# Reshaping a minibinder against a FeoB-type G domain-containing protein

The binder covered a largely helical surface on a FeoB-type G domain-containing protein from Methanotrichaceae. Leucines and a tyrosine formed one hydrophobic stretch, beside a second patch rich in isoleucine, with acidic side chains and exposed loop backbone around them. All structures and outcomes described here were computed, and none was measured.

Target sequence: MIRAALIGNPNVGKTEIFNRLTGLSQRVGNFPGVTVEKKAGRMIHRGQEVEVVDLPGTYSLTAHALDELVARDYIVMERPDVIVDIVDGTNLERNLYLTLLLLEMDANLVVALNRWDMVAARGMKIDVEKLSELLGCPVVQTVAITGEGLEDLKNSIVEVAGQKNAKENRAVQNYGDDIEQLINRVEDVIQKSPAPVEKYPRRWLAIKMLEGDERVMEQTRASLSSPQLAEILSIIEAGEAAIR

Starting binder: DDDDDFFRVEIVFDDDDDEDNVAFDFLLYLLRLLLLLIGGDDDVFPFITSPEFPEVLEAIARPFRKSSFRGVFRFRFVMPLLERALESRRRRR

Backbone model:
């Protein structure tokens, strides 16, 4: 069964798309360990069964807010087969910020370029093919309120989910030799600790620790010894001095 | 003349601005350039390929380098996308 997750900024039409994809097959609960509502449903498309999870609306994945933490943790730990990024085509610049963060996380992405009727009505010109090429993922024009483009969206969901194993060795983002050396040093310290740091990808943890991510530091404190934490903090401090 | 004002976006740093706000504004600026490139804007390509652009980029990036690794990771992720968009434009005559 294919696992898909919907994400997007608040008020981009994500709820309407979720409802049109899942129809009457919706279930409501909470994400594990928190009181954030989780909506999930199913769709069947061309004989493929797809579970669809509705992630909280967010502008960023920095995890300053609970909804951001929930969305980020789901993507990183549950590893859905495909992420559907709902983008308001009339506010593309603002919406693509989240899109870039998702690409940085190496997500298997499909972009639903929503409110396409309004894009056309306003005379806005968006080269969808070039955007798709640049992002390295399908971009599908949708009008959530009418259902236009949703069949193409479903096709893309199934297609991208099917490509997962064929492209499993995709290139990891390289930030340059200086930064990569810092990431490797933090990774070396982390790999000496068995759990619960093992529930996150080690490279991702190293990057978040370098960023000073408060949630990651809180979640991993019990798993790191005092010498390990001190060594990581020393690497961060030296790295901050070196980058400026 | 008014179009030139866009490319010379003044990133104003208030006394109360923190490093995350500075990093966010810088990345939005880069996203605007990227979107103009893929949209075929006639003015953005000459601006980005001009001898002045590295100096403009450095001036905007300098406060960003003081802020945090978060800004550095975002910058180094977006810049290759911008370079790829520029290469695509050069191949079209």
């Amino acid at each position: 069964m294919i696992r898909a997750a919907l994400i997007g900024n608040p008020n981009v039409g994500k709820t309407e798309i979720f409802n049109r994809l899942t129809g009457l097959s919706q279930r409501v609960g909470n994400f594990p360990g928190v009181t954030v509502e989780k909506k999930a449903g199913r769709m069947i498309h061309r004989g493929q069964e797809v579970e669809v999870v509705d992630l909280p609306g967010t502008y960023s994945l920095t995890a300053h807010a609970l909804d951001e933490l929930v969305a980020r943790d789901y993507i990183v730990m549950e590893r859905p087969d495909v992420i559907v990024d709902i983008v308001d085509g009339t506010n593309l610049e603002r919406n693509l910020y989240l899109t870039l963060l998702l690409l940085e996380m190496d997500a298997n992405l499909v972009v639903a370029l929503n409110r396409w009727d309004m894009v056309a009505a306003r005379g806005m010109k968006i080269d969808v093919e070039k955007l798709s090429e640049l992002l390295g993922c399908p971009v599908v024009q949708t009008v959530a309120i009418t259902g236009e483009g949703l069949e193409d969206l479903k096709n893309s969901i199934v297609e991208v989910a099917g490509q997962k194993n064929a492209k499993e060795n995709r290139a990891v983002q390289n930030y340059g030799d200086d930064i990569e050396q810092l990431i490797n040093r933090v990774e070396d310290v982390i790999q000496k600790s068995p759990a619960p740091v093992e529930k996150y990808p080690r490279r991702w943890l190293a990057i978040k620790m370098l960023e000073g991510d408060e949630r990651v530091m809180e979640q991993t404190r019990a798993s790191l010894s005092s010498p390990q934490l001190a060594e990581i903090l020393s690497i961060i401090e030296a790295g901050e001095a070196a980058i400026r | 003349d008014d179009d030139d004002d866009f490319f010379r976006v003044e990133i104003v740093f208030d006394d109360d601005d923190d490093e995350d706000n500075v990093a966010f504004d810088f990345l939005l600026y880069l996203l605007r350039l990227l979107l103009l490139l893929i949209g075929g804007d006639d003015d953005v390509f000459p601006f980005i390929t001009s001898p002045e652009f590295p100096e403009v980029l450095e001036a905007i990036a300098r406060p960003f380098r003081k802020s945090s690794f978060r800004g550095v990771f975002r910058f180094r992720f977006v810049m290759p996308l911008l370079e790829r968009a520029l290469e695509s434009r050069r191949r079209r005559r």

The binder's second helix lay along target Leu92 to Leu100 and reached Leu131 and Leu134. Its fifth helix set Phe69, Phe73 and Phe77 against a region including target Leu103, Tyr175, Ile179 and Leu210. Each round began from the baseline, the best design so far, and substitutions were carried forward only when they improved on it.

## Round 1: P80S

Following P80S, the complex was predicted to be far more stable. Binder Pro80, in the fifth helix, had made no lasting contact, and serine only grazed target Asn174. Elsewhere, binder Leu28 gained contact with target Arg94, while binder Arg32 lost its salt bridge to Glu93. These changes hardly explained so large a gain. Proline lacks the amide hydrogen needed for helical hydrogen bonding, so its removal probably helped the helix itself. This became the baseline.

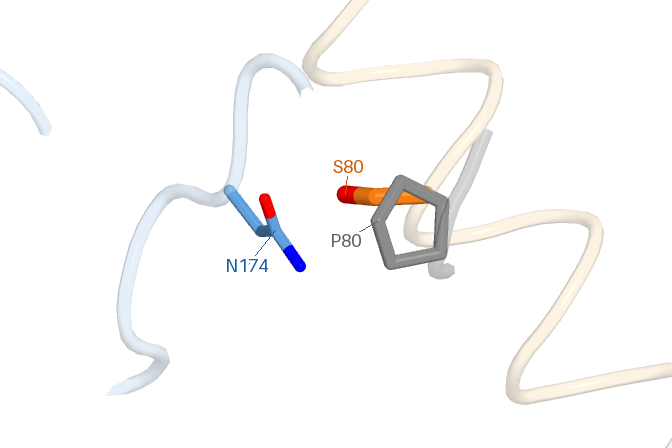
P80S beside target Asn174, with the old side chain in gray, the new one in orange and the target in blue. Here and below, any dashes link polar atoms that lie close in one sampled model; only those that persist from model to model count as bonds in the text.

## Round 2: D4Y+F69L+R74M+R92D

With these substitutions introduced, the predicted affinity rose. Binder Arg74 had paired with target Glu104 and Glu211 but sat close to Lys208; methionine instead lay against Tyr97 and Leu100. Binder Arg92 had paired with target Glu133 but faced Lys130, with which aspartate now formed a salt bridge. Binder Leu69 traded the phenylalanine's hydrophobic partners for target Glu211 and Arg244, and binder Tyr4 found no steady partner. Relief of charge repulsion was a plausible cause, though no substitution was isolated. All were kept.

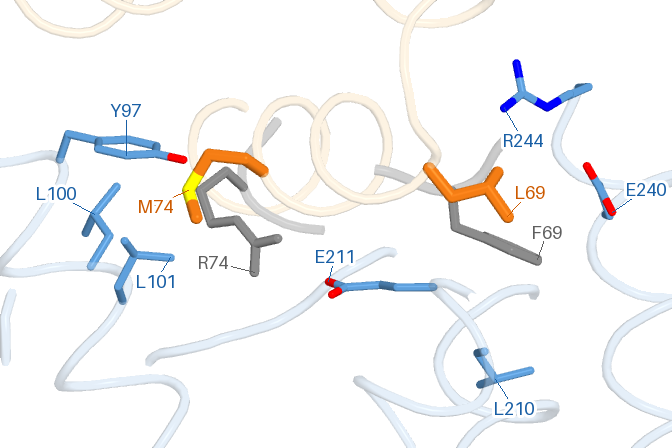
F69L and R74M among target Tyr97, Leu100, Leu101, Leu210, Glu211, Glu240 and Arg244.

## Round 3: L31V+L34F+L69F+F73E

Relative to the baseline, this set seemed to disfavor complex formation in the model. Binder Phe73 had nestled among target Tyr175, Ile179, Ile207 and Leu210. Glutamate lost most of that packing and brought a negative charge near target Glu104 and Glu211. The binder's Val31, Phe34 and Phe69 all picked up hydrophobic partners, which left Glu73 as the likeliest, though unproven, cause.

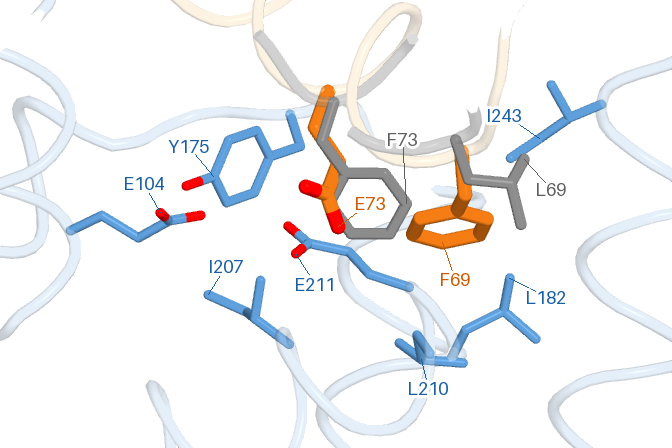
F73E and L69F with target Glu104, Tyr175, Leu182, Ile207, Leu210, Glu211 and Ile243.

## Round 4: I38L

After I38L, the modelled complex was about equally stable. Leucine kept the isoleucine's contact with target Leu131 and also reached Leu134, while binder Ser67 lost a backbone hydrogen bond to target Arg244. This hydrophobic edge apparently accepted either isomer, and the binder retained Ile38.

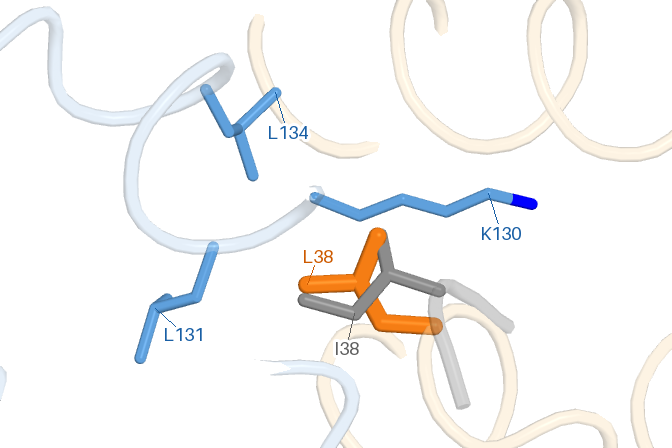
I38L beside target Lys130, Leu131 and Leu134.

## Round 5: L69A+F77Y

With L69A+F77Y in place, the computed affinity held steady. Binder Ala69 still touched target Glu211 but no longer reached Glu240 or Arg244. Binder Tyr77 stayed against target Leu100, Gln173 and Tyr175, exchanging Leu103 and Val172 for Glu104. Unless opposing effects cancelled, position 69 needed little bulk and position 77 could accommodate a hydroxyl on its ring.

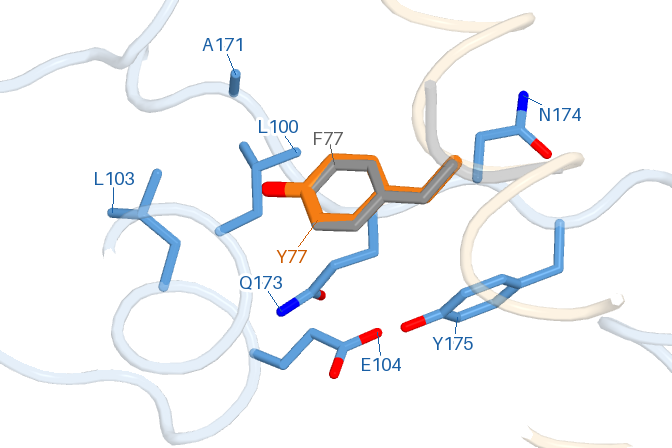
F77Y among target Leu100, Leu103, Glu104, Gln173 and Tyr175.

## Round 6: R89Y

R89Y appeared to leave predicted complex formation unaffected. Although this position lay on the binder's fifth helix, neither arginine nor tyrosine held any persistent contact with the target, which probably explained why exchanging a charge for an aromatic ring mattered so little.

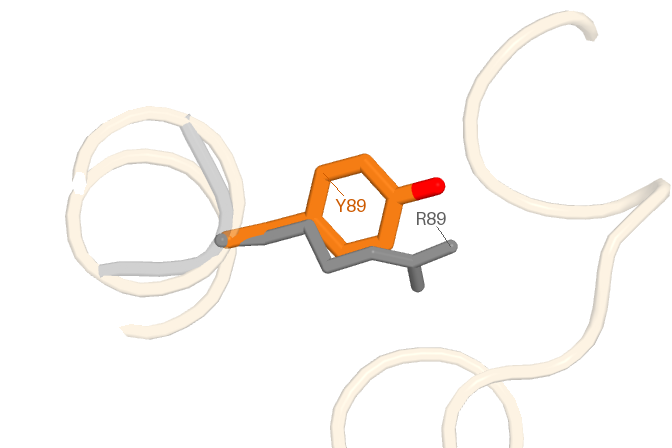
R89Y, with no target residue near enough to be drawn.

## Round 7: F73L+V78I

Following F73L+V78I, the complex was predicted to be about as stable as before. Binder Leu73 kept target Tyr175, Ile179 and Glu211 but fell short of Ile207 and Leu210. Meanwhile, binder Leu69 reached target Leu210 and Ile243, and binder Ile78 rested on target Leu100, which valine had only brushed. A smaller hydrophobic residue thus seemed tolerable at 73, perhaps because its neighbors compensated.

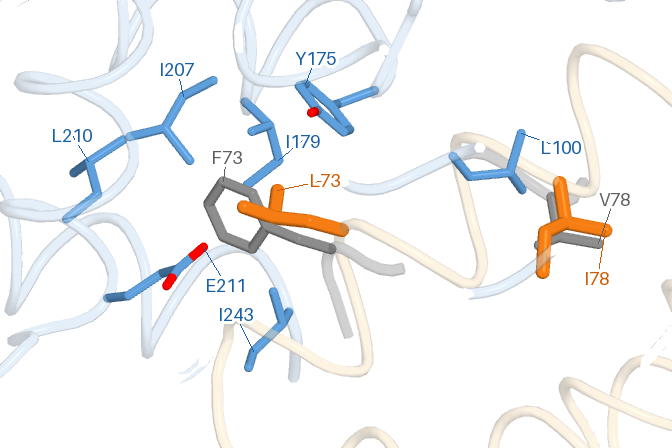
F73L and V78I with target Leu100, Tyr175, Ile179, Ile207, Leu210, Glu211 and Ile243.

## Round 8: D92N

With D92N introduced, the expected affinity was essentially unchanged. Binder Asp92 had formed a salt bridge with target Lys130, whereas neutral asparagine made only glancing contact. The bridge therefore seemed worth little. If this position had helped in round 2, removing arginine probably mattered more than adding an acid.

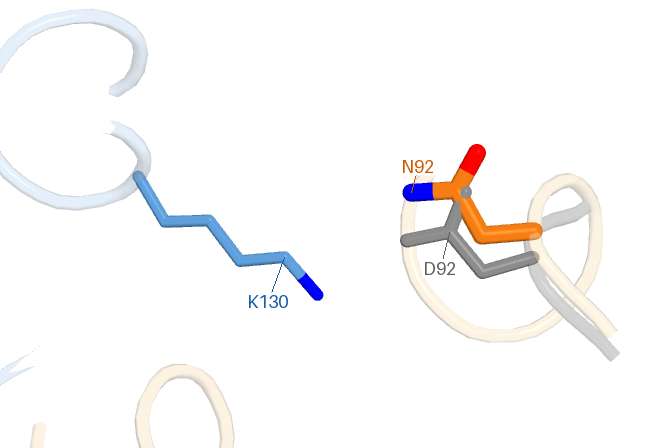
D92N next to target Lys130.

## Round 9: L31F+F73W+S80D+R84K

Compared with the baseline, this combination was predicted to disfavor complex formation. Both larger rings reached further, binder Phe31 to target Leu96, Tyr97 and Leu100, and binder Trp73 to target Ile183 and Ile243. However, binder Asp80 lost the hydrogen bond that serine was by now making to the backbone of target Asn174, and binder Lys84 only skimmed target Leu134, where arginine had rested. Aspartate ordinarily cannot donate a hydrogen bond, which may have mattered, but crowding by the rings was also possible.

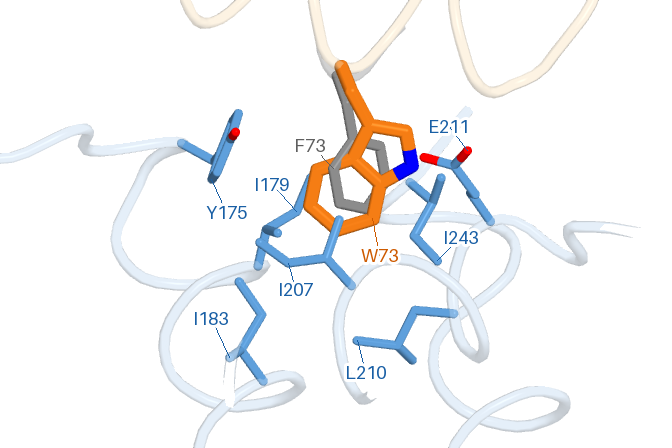
F73W among target Tyr175, Ile179, Ile183, Ile207, Leu210, Glu211 and Ile243.

## Round 10: L35Y

After L35Y, the computed stability of the complex stayed about level. Binder Leu35, in the second helix, had lain against target Leu92, Glu93 and Leu96. Tyrosine gave up Leu96 but formed a hydrogen bond to Glu93, so a polar gain may have offset a hydrophobic loss.

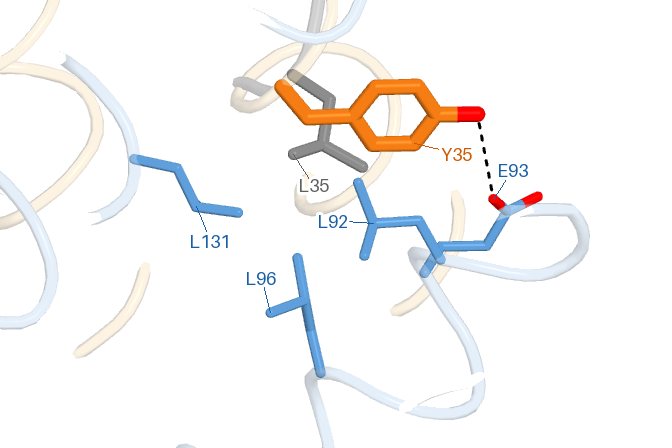
L35Y beside target Leu92, Glu93, Leu96 and Leu131.

## Round 11: L28I+G71Y

With L28I+G71Y introduced, the modelled affinity rose. Binder residue 28 switched its contact from target Arg94 to Glu93, and binder Tyr71 lightly touched target Tyr97, where glycine had had no steady partner. Binder Phe64 gained a backbone hydrogen bond to target Arg244, and binder Phe73 reached Ile243. Binder Arg70 left its salt bridges with target Glu104 and Glu211 for contact with Thr62. Replacing a flexible glycine may have steadied the fifth helix, but the effects of the pair could not be separated. Both entered the baseline.

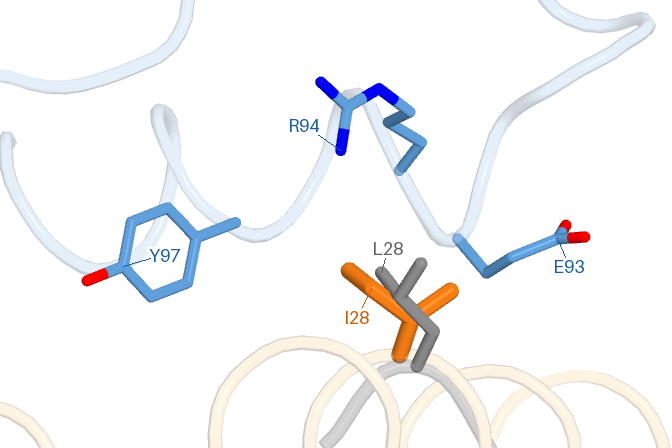
L28I near target Glu93, Arg94 and Tyr97.

## Round 12: R70P

Against the new baseline, R70P seemed to make no difference to predicted complex formation. Binder Arg70 had leaned on target Thr62, and proline met Glu211 instead. Unlike position 80, this site lay at the start of the fifth helix, where proline's missing amide hydrogen would probably cost little.

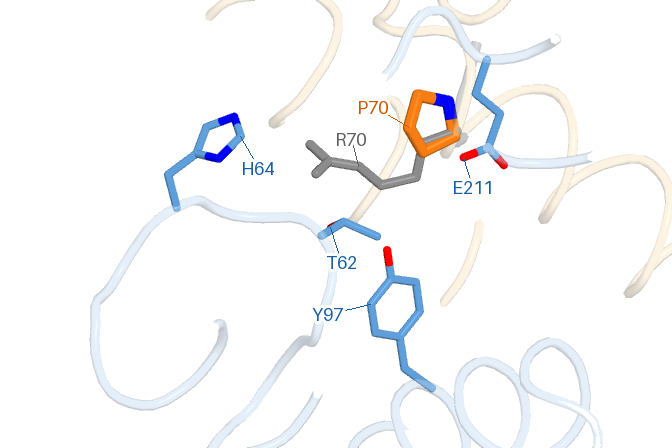
R70P with target Thr62, His64, Tyr97 and Glu211.

## Round 13: F24Y

Following F24Y, the complex was computed to be similarly stable. Binder Phe24, in the second helix, had touched target Arg94 and Tyr97, and tyrosine kept only Tyr97. The added hydroxyl formed no evident hydrogen bond, and the ring's contact with Arg94 appeared dispensable.

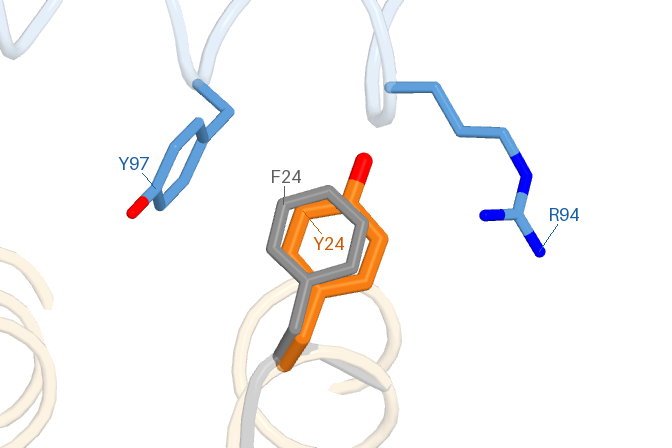
F24Y beside target Arg94 and Tyr97.

## Round 14: D3G

With D3G in place, the predicted affinity held steady. Neither aspartate nor glycine engaged the target from this spot in the binder's first helix. Binder Phe24 lost its contact with target Arg94, again without apparent cost.

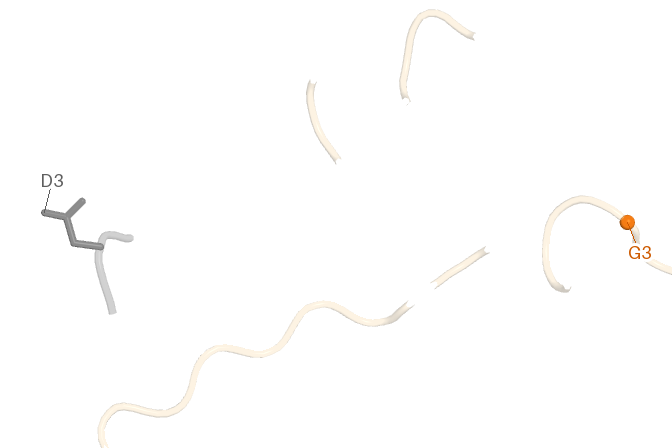
D3G, with the old binder laid onto the new pose and no target residue near enough to be drawn.

## Round 15: L31K+R32K+L34W+M74R

Relative to the baseline, this set was predicted to disfavor complex formation strongly. Binder Lys31 hydrogen-bonded to the backbone of target Glu93 but put a charged residue against Leu96 and Tyr97. Binder Trp34 left target Leu134 for Leu100 and Leu135, while binder Lys32 stayed on Glu93. Binder Arg74 regained its salt bridges to target Glu104 and Glu211, along with its closeness to Lys208, and lost Tyr97 and Leu100.

The whole binder shifted, and its Phe64, Arg65 and Ser67 lost their backbone hydrogen bonds to target Arg244. Added charge and bulk on the hydrophobic face probably unseated it, though no single substitution could be blamed.

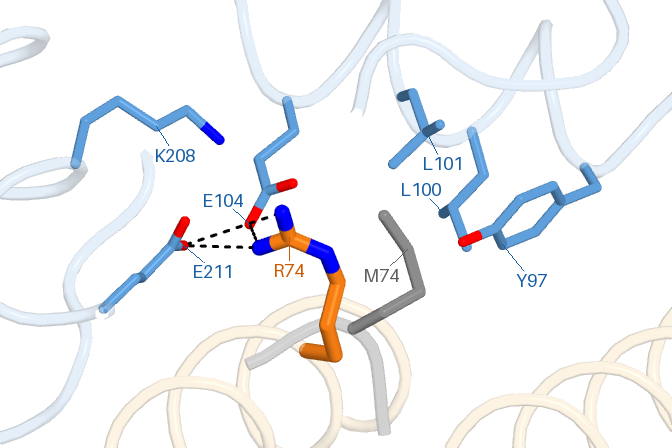
M74R among target Tyr97, Leu100, Leu101, Glu104, Lys208 and Glu211.

## Round 16: R32H+S67N

After R32H+S67N, the modelled complex was less stable. Binder His32 kept the contact with target Glu93 and added a hydrogen bond. In the loop before the binder's fifth helix, however, Asn67 lost the backbone hydrogen bond to target Arg244, as did binder Phe64. Binder Phe73 and Phe77 also slipped off target Ile243 and Glu104, respectively. A disturbed loop was a reasonable explanation, although histidine may have contributed.

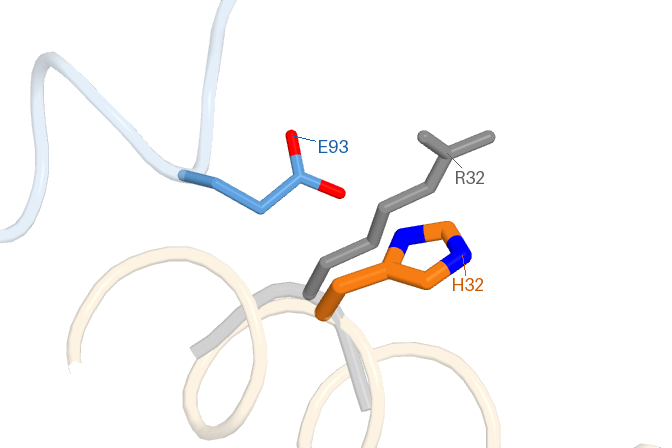
R32H next to target Glu93.

## Round 17: V22A+I38L

With V22A+I38L introduced, the computed affinity stayed about the same. Binder position 22 had no stable target partner as either valine or alanine. Binder Leu38 kept target Leu131 and exchanged Lys130 for Leu134, again suggesting that the branching of this side chain mattered little.

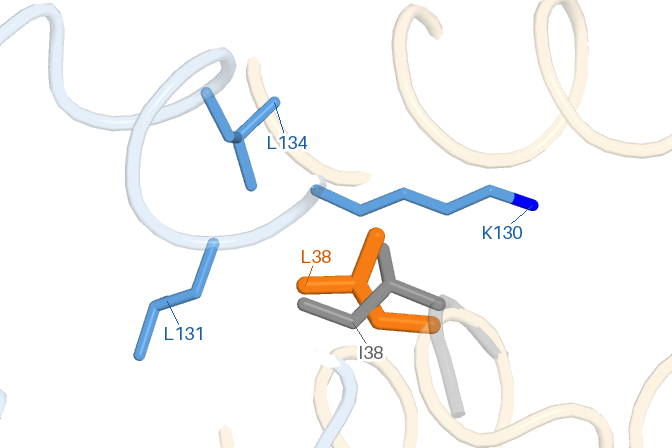
I38L with target Lys130, Leu131 and Leu134.

## Round 18: D25E

D25E seemed neither to favor nor to disfavor complex formation in the model. Binder Asp25 had made no consistent contact, while the longer glutamate formed a salt bridge with target Arg94, and binder Phe24 lost touch with that arginine. Competition from water may have left the ion pair with little net value.

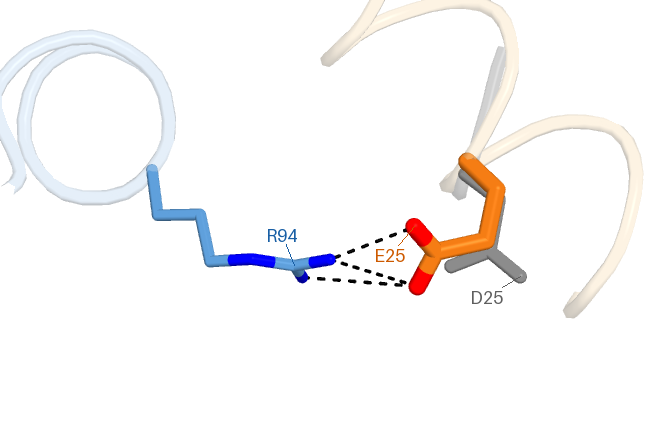
D25E beside target Arg94.

## The design with D4Y+L28I+F69L+G71Y+R74M+P80S+R92D

The best design was the baseline set in round 11, which included the substitutions from rounds 1 and 2. It was predicted to bind far better than the starting binder, and its interface was modelled with confidence.

Final binder: DDDYDFFRVEIVFDDDDDEDNVAFDFLIYLLRLLLLLIGGDDDVFPFITSPEFPEVLEAIARPFRKSSLRYVFMFRFVMSLLERALESRRRDR

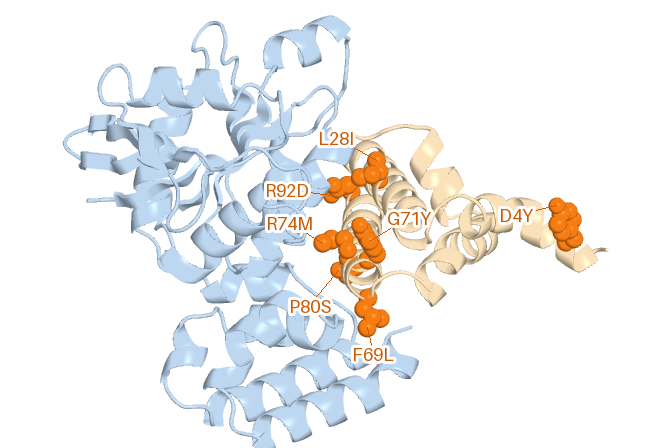
The whole final complex, with the target in pale blue, the binder in pale orange and the side chains that differ from the start as orange spheres.

## What this target wants from a binder

The predictions favored two helices with hydrophobic faces. On the binder's second helix, Phe24, Leu27, Leu31, Leu34, Leu35 and Ile38 covered the target from Tyr97 and Leu96 across to Leu131 and Leu134. On the fifth, the favored pattern was a hydrophobic residue at 73 against target Tyr175 and Ile179, methionine at 74 against Tyr97 and Leu100, and an aromatic ring at 77. Position 69 seemed to need little bulk.

The clearest single preference was for serine over proline at binder position 80, where it ultimately hydrogen-bonded to the backbone of target Asn174. The favored design also kept backbone hydrogen bonds from binder residues 64, 65 and 67 to target Arg244. Binder Arg76 paired with target Asp178, though it was never varied.

The predictions argued against proline in the middle of the fifth helix and, on the weaker evidence of combined substitutions, against an acid at 73, positive charge at 31 and 74, and disturbing the loop at 67. Salt bridges from binder positions 25 and 92 added little, and bigger rings with broader contacts did not reliably improve predicted binding.